# Side-chain replacements in a nanobody against a mite fatty acid-binding protein

A phenylalanine in a surface loop marks the site considered here on the fatty acid-binding protein of Lepidoglyphus destructor. The binder is a nanobody, numbered sequentially rather than by an antibody scheme. All structures and binding effects described here are computed predictions, with no experimental measurement behind them.

Target sequence: MANIAGQYKLDKSENFDQFLDKLGVGFLVKTAAKTVKPTLEVAVDGDTYIFRSLSTFKNTEIKFKLGEEFEEDRADGKRVKTVIVKDGDNKFVQTQYGDKEVKVVREFKGDEVEVTASVDGVTSVRPYKRA

Starting nanobody: QVQLQESGGGLVQAGGSLRLSCAASGITFSTYLLAWYRQTPGKQRERIAIIGPGGKTEYVDSVKGRFTISRDDAKNTMYLQMNSLIPEDTAVYYCNLMSVEFLPANDFWGRGTQVTVSS

Modelled complex:
Amino acid sequence: MANIAGQYKLDKSENFDQFLDKLGVGFLVKTAAKTVKPTLEVAVDGDTYIFRSLSTFKNTEIKFKLGEEFEEDRADGKRVKTVIVKDGDNKFVQTQYGDKEVKVVREFKGDEVEVTASVDGVTSVRPYKRA
Amino acid sequence: QVQLQESGGGLVQAGGSLRLSCAASGITFSTYLLAWYRQTPGKQRERIAIIGPGGKTEYVDSVKGRFTISRDDAKNTMYLQMNSLIPEDTAVYYCNLMSVEFLPANDFWGRGTQVTVSS
Repeated sequence: MANIAGQYKLDKSENFDQFLDKLGVGFLVKTAAKTVKPTLEVAVDGDTYIFRSLSTFKNTEIKFKLGEEFEEDRADGKRVKTVIVKDGDNKFVQTQYGDKEVKVVREFKGDEVEVTASVDGVTSVRPYKRA
Repeated sequence: QVQLQESGGGLVQAGGSLRLSCAASGITFSTYLLAWYRQTPGKQRERIAIIGPGGKTEYVDSVKGRFTISRDDAKNTMYLQMNSLIPEDTAVYYCNLMSVEFLPANDFWGRGTQVTVSS
């Protein structure tokens, strides 16, 4: 069982501008989101997963159990219901339900997590590397 | 510790005005995007206004032309001027210091201030 816990720093970003446009994100948020290189922190506490985004002044997070619905804020300014499930041993599939359905797939590949986000046929790929 | 405190809510008749304030401690606003959200009864909260460090603003259509977001970075305070209020504006209003990290995404929030618009 691969240990996914740790910190991963954003390495590359493909098609993210187009993904944000399709999601309906406004100019101010899109410009800021494109310039930030966040650190993803992953922790596991029993059956609970904690994904954090680390920055210089505050950390954001989601806490979840596989298959259980929770709510989160999305970059388009809407709060959405979300479920995360596993597909195999190393792939987490996040579905955000709302006016637009977003899928975020995180595939843990040892020293890398590849994050793929899709909305309405537009896909962004953003790999993170172990820090 | 970052803390956000909204004030200025209350009961107002339709057509009236209110000014909401959000004061912050434990952080300096100057480089961040700031936002107002509201949550109407029975619905999920939504962002209604955003202001950048350079003063550029964006609004949702339902408030555009009636609401004005502003910031005073020297006072570490953000404002929402709400004019021509209608009963549909009744909500809890929250200030938000925006994280620009796309994922994961639950930001820090104030406790909210109630605005009630009577007909």

That phenylalanine, target F57, initially lies against binder Y32 in CDR1. Binder L33 and CDR2 cover a helical patch around target L28, while framework residues meet target E71, D73 and G77. CDR3 reaches between the target's helices and strands. Each variant is made from, and compared with, the current lead, at first the starting nanobody.

## A to V at position 105

Predicted binding is essentially unchanged by this CDR3 replacement, and the starting design stays. Alanine grazes target T60, I62 and D73, whereas valine, in a shifted pose, only brushes target N59. Binder D107 gains a salt bridge to target K58 while binder M98 leaves target V29, changes that may offset each other.

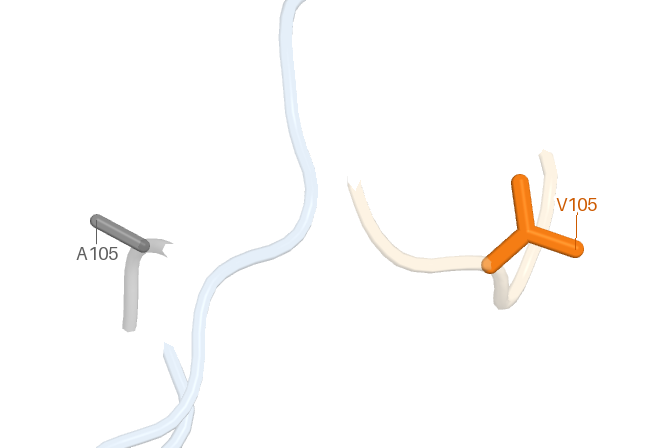
A to V at position 105, with no target residue near enough to draw; close-ups show old side chains in gray, new ones in orange and target residues in blue. The close-ups each come from a single predicted structure, whose polar contacts are dashed; some don't hold up in repeat predictions, and the text doesn't count them.

## S to T at position 99, F to G at position 102 and N to L at position 106

With these CDR3 replacements, predicted binding is stronger, and the variant becomes the current lead. T99 rests against target T60, which serine only skimmed. G102 gives up phenylalanine's contacts with target F19, L23 and A75, and L106 remains peripheral.

The pose shifts, and hydrogen bonds form between the backbones of binder V100 and target A33, and between binder E101 and target S53. Glycine's flexibility may permit this rearrangement, but the individual contributions cannot be separated here.

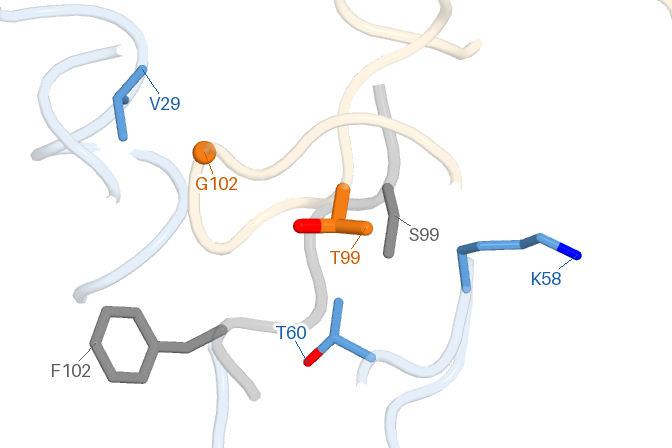
F to G at position 102 and S to T at position 99, with target V29, K58 and T60.

## A to V at position 105, with the altered CDR3

The predicted effect is positive, and valine is carried forward. Alanine now sits at the edge of target K58, and valine's extra methyl groups reach both K58 and F57. A replacement that was neutral earlier probably helps now because the shifted loop offers it a nonpolar surface.

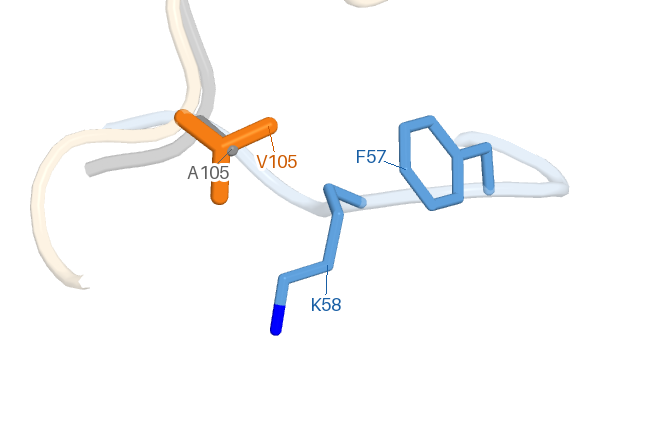
A to V at position 105, with target F57 and K58.

## T to S at position 99

By the model, this variant is far less likely to bind. Threonine lightly touches target F57, K58 and T60, while serine holds no consistent contact. Binder V100 gains F57, but binder I27 and V105 lose it, and binder L33 leaves target L28. Threonine's branched side chain may help hold CDR3 in shape.

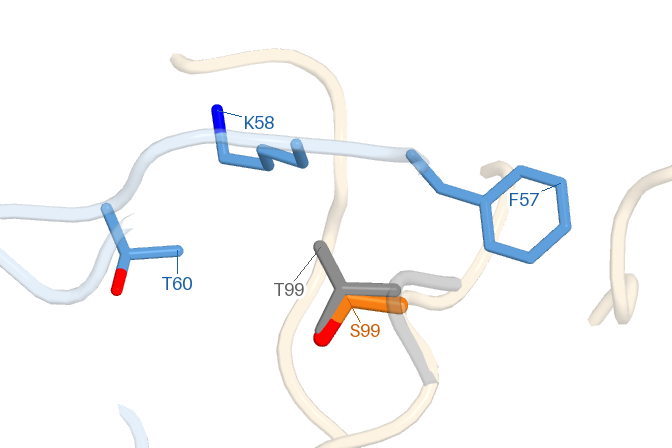
T to S at position 99, with target F57, K58 and T60.

## E to F at position 101

Predicted binding is much weaker. The CDR3 glutamate hydrogen-bonds to target S53, whereas phenylalanine lies against target A33, V36 and P38. Binder I27, Y32 and V105 all lose target F57. The new hydrophobic contacts apparently cannot make up for the lost polar anchor and the disturbance around F57.

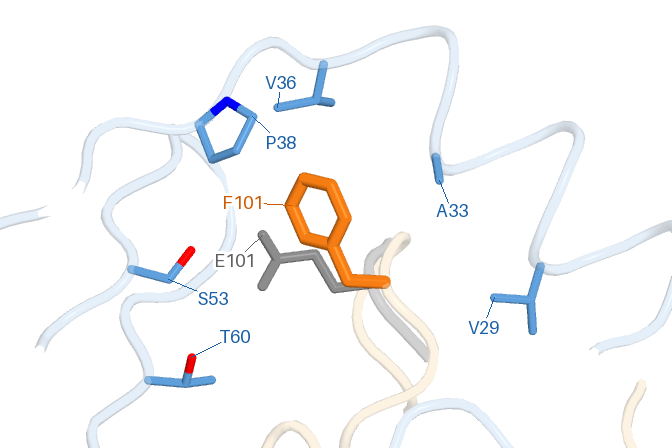
E to F at position 101, with target residues including A33, V36, P38 and S53.

## L to F at position 103

This replacement has a strongly negative predicted effect. The ring keeps leucine's contacts with target T60, D73 and R74 and adds A75. Elsewhere, despite new hydrogen bonds, binder I27, L33 and V100 part from target F57, L28 and V36, respectively. The bulkier residue may fit only by displacing the rest of the binder.

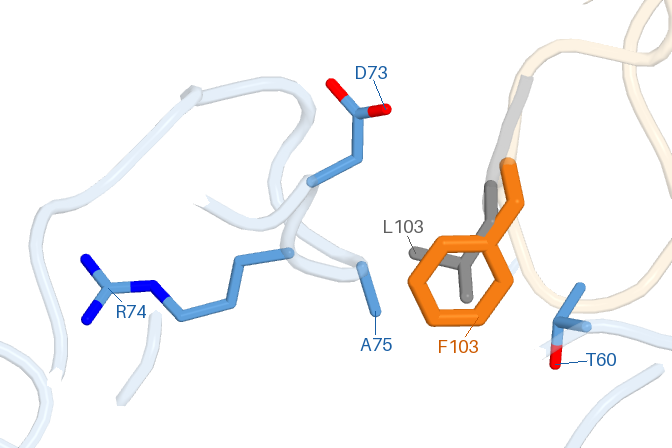
L to F at position 103, with target T60, D73, R74 and A75.

## Y to S at position 32, G to Y at position 102 and V to T at position 105

Together these make predicted binding far weaker. Binder Y32 and V105 both lie against target F57 in the current lead, but in the shifted pose none of the new residues keeps a stable target contact. Binder L103 also leaves target T60 and D73. Lost nonpolar cover for F57 and added bulk at 102 are both plausible causes.

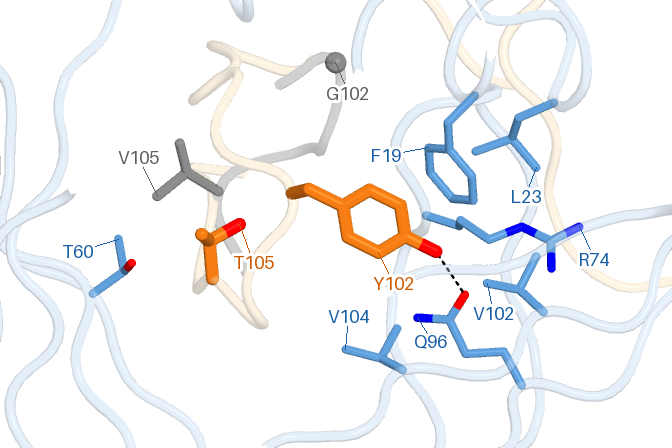
G to Y at position 102 and V to T at position 105, with target residues including F19, L23, T60 and R74.

## G to Y at position 102, L to G at position 103 and V to A at position 105

The model makes this combination much less likely to bind. Y102 finds no lasting partner, G103 forfeits leucine's contacts with target T60, D73 and R74, and A105 keeps target F57 but not K58. The bond from binder E101 to target S53 also disappears. CDR3 seems to lose much of its grip, though no single replacement can be blamed.

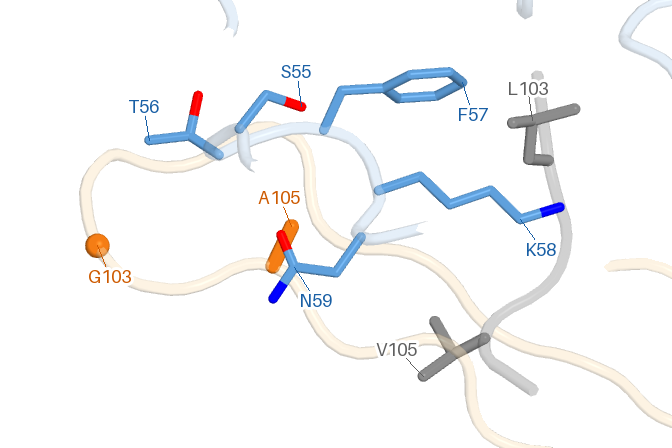
L to G at position 103 and V to A at position 105, with target S55 through N59.

## F to D at position 108

Predicted binding is weaker. Phenylalanine, late in CDR3, only skims target K58, and aspartate makes no persistent contact despite that nearby positive charge. Binder I27 and V105 lose target F57, and binder L33 loses target L28, so the ring may support the neighboring loops.

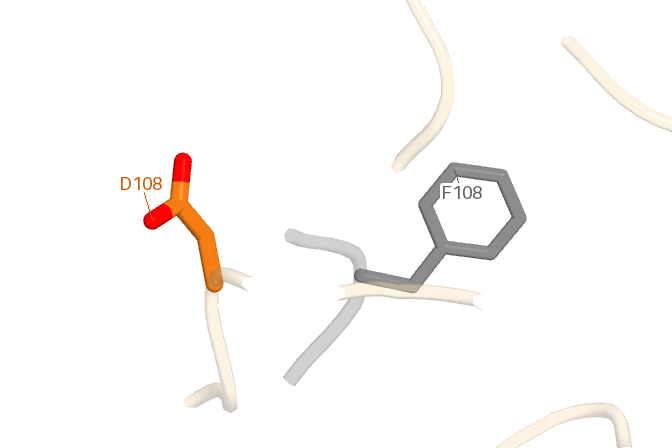
F to D at position 108, with no target residue near enough to draw.

## G to N at position 102

The predicted effect is large and negative. Glycine has only glancing contacts here, while asparagine sits against target V29 and A75 and hydrogen-bonds to the V29 backbone. These gains do not explain the outcome. The loop may need a backbone shape that glycine adopts more easily.

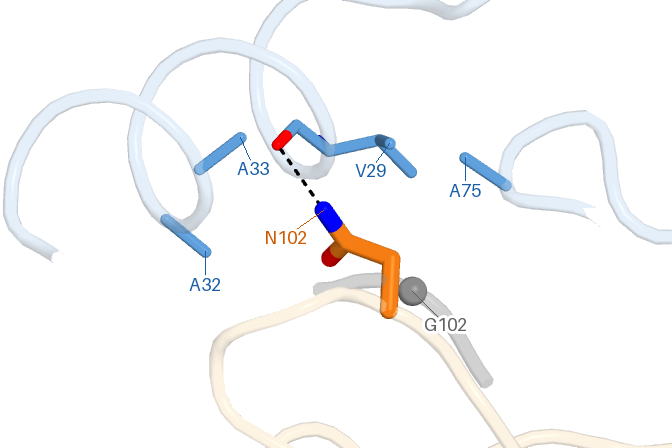
G to N at position 102, with target V29, A32, A33 and A75.

## P to D at position 104

This variant is more likely to bind, by the model, and becomes the current lead. Proline lies against target D73. In a shifted pose, aspartate instead hydrogen-bonds to target S53, taking over from binder E101. Binder L33 gains target V29, Y37 gains G77 and T99 gains F57, although V100 leaves V36 and L103 leaves T60. A carboxylate suits the serine hydroxyl, and removing proline's constraint may let CDR3 settle differently.

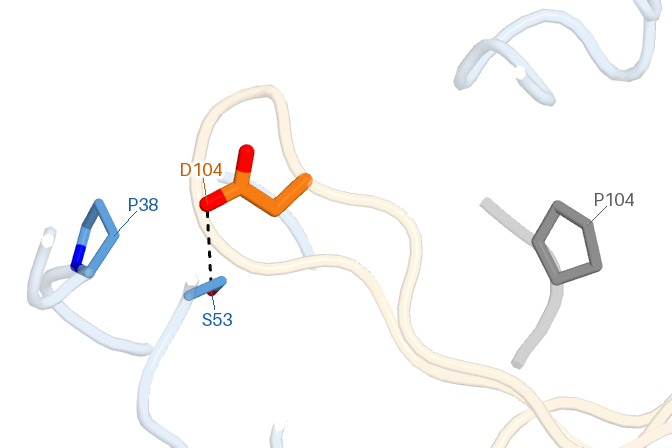
P to D at position 104, with target P38 and S53.

## G to N at position 102, alongside D104

Predicted binding is again far weaker. Glycine now shares a backbone hydrogen bond with target A33, whereas asparagine turns to target S53 and bonds to the L54 backbone. Binder V100 loses its own hold on A33, and binder K56 leaves target L28. Both asparagine variants thus suggest that glycine's small size or flexibility is worth more than a side-chain hydrogen bond.

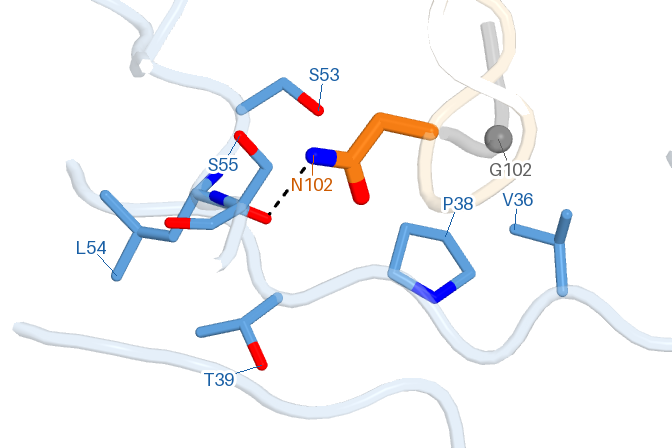
G to N at position 102, with target residues including S53, L54 and S55.

## T to M at position 99, L to K at position 106 and D to V at position 107

These CDR3 replacements have a sharply negative predicted effect. M99 only grazes target F57, and K106 keeps target T60 but drops F57. V107 removes a negative charge near target D73 but loses a backbone bond to target K58. Binder I27 and Y32 also leave F57, though T31 reaches it. Poorer enclosure of that ring may outweigh any relief of repulsion, but the replacements are not isolated.

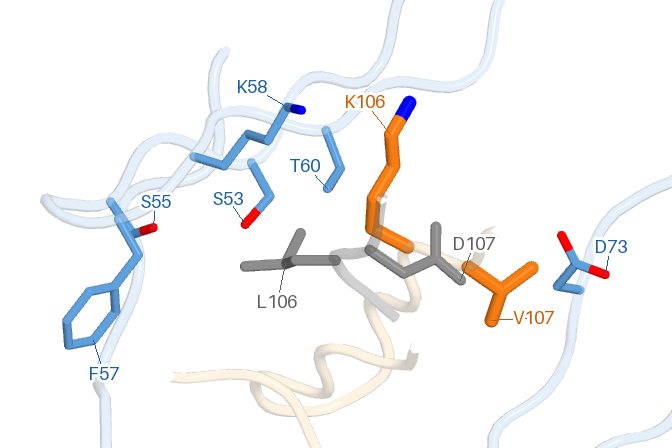
L to K at position 106 and D to V at position 107, with target residues including F57, K58, T60 and D73.

## T to S at position 99, alongside D104

The variant is far less likely to bind, according to the model. Threonine rests on target F57, while serine merely brushes target S55, and binder V105 loses target R74. The missing methyl group is costly in both backgrounds, consistent with a role in positioning CDR3 beside F57.

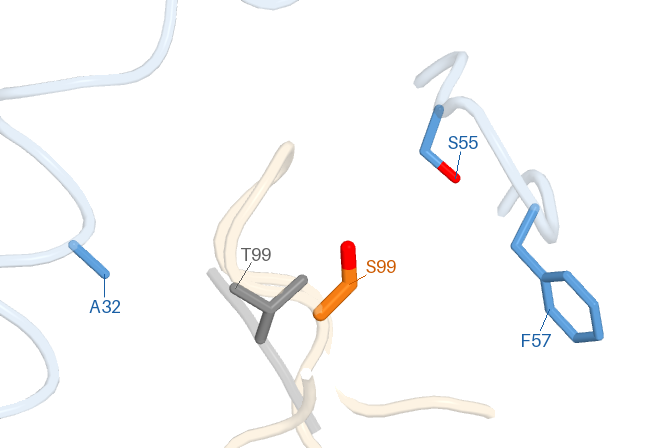
T to S at position 99, with target A32, S55 and F57.

## E to L at position 58

Predicted binding is much weaker, and the model cannot place this variant reliably, so leucine's contacts are unknown. The CDR2 glutamate lies along target G26, F27 and L28 and hydrogen-bonds to the F27 and L28 backbones. It probably caps exposed amide groups at the start of the helix, which leucine cannot do.

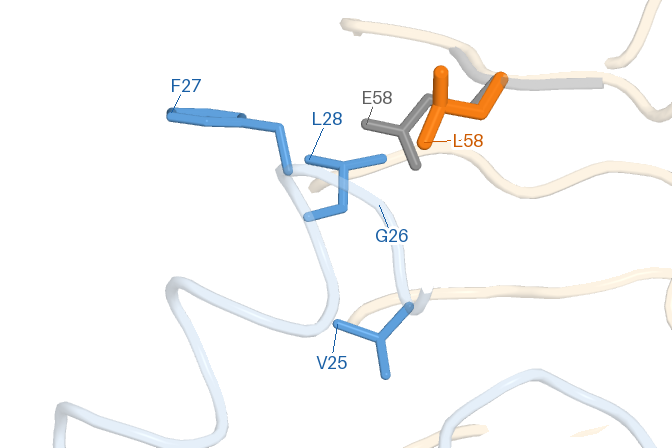
E to L at position 58, laid onto the earlier pose, with target V25, G26, F27 and L28.

## L to I at position 33

The predicted effect is strongly negative. This CDR1 leucine contacts target L28 and V29, while isoleucine retains only L28. The two are equal in size, so branching closer to the backbone probably spoils the fit against the helix.

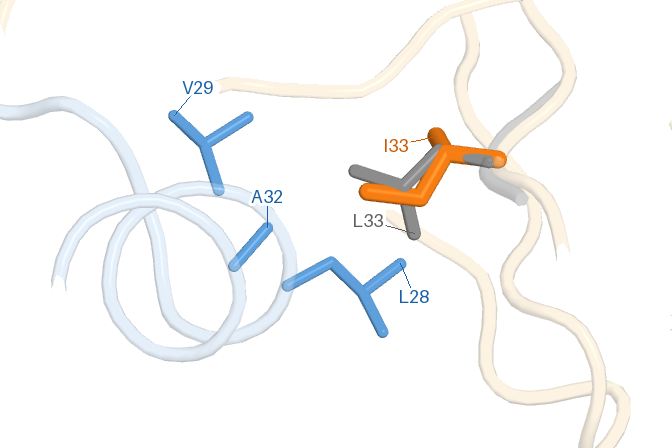
L to I at position 33, with target L28, V29 and A32.

## What the predictions favor

The best design is the variant that introduces D104, and it also carries T99, G102, V105 and L106. Its predicted binding is far stronger than that of the start, and its interface is modelled with confidence.

Final nanobody: QVQLQESGGGLVQAGGSLRLSCAASGITFSTYLLAWYRQTPGKQRERIAIIGPGGKTEYVDSVKGRFTISRDDAKNTMYLQMNSLIPEDTAVYYCNLMTVEGLDVLDFWGRGTQVTVSS

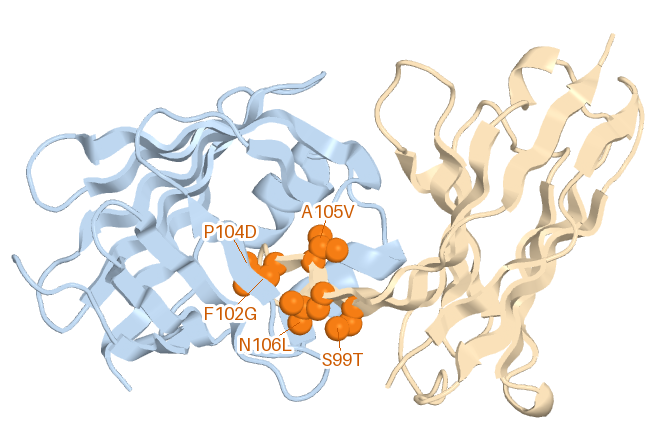
The final complex, with the target in pale blue, the binder in pale orange and side chains that differ from the start as orange spheres.

The predictions favor surrounding target F57 with aromatic and aliphatic groups, supplied by binder I27, Y32, T99, L106 and F108. The helix at target L28 and V29 suits leucine at binder position 33 and a hydrogen-bond acceptor, glutamate, at 58. Framework Q44, R45 and R47 add polar contacts to target E71, D73 and the backbone around G77, though none is varied here.

Within CDR3, the model prefers threonine at 99 and glycine at 102, where the backbone bonds to target A33. Carboxylates at 101 and 104 meet the hydroxyls of target S55 and S53. Medium-sized nonpolar residues suit the remaining contacts, with L103 against target F16 and F19, and V105 against target R74 and A75.

Replacements to avoid, on these predictions, are serine at 99, asparagine at 102, phenylalanine at 101 or 103, aspartate at 108, leucine at 58 and isoleucine at 33. Extra local contacts tend not to help when they loosen the hold on target F57 or the helix.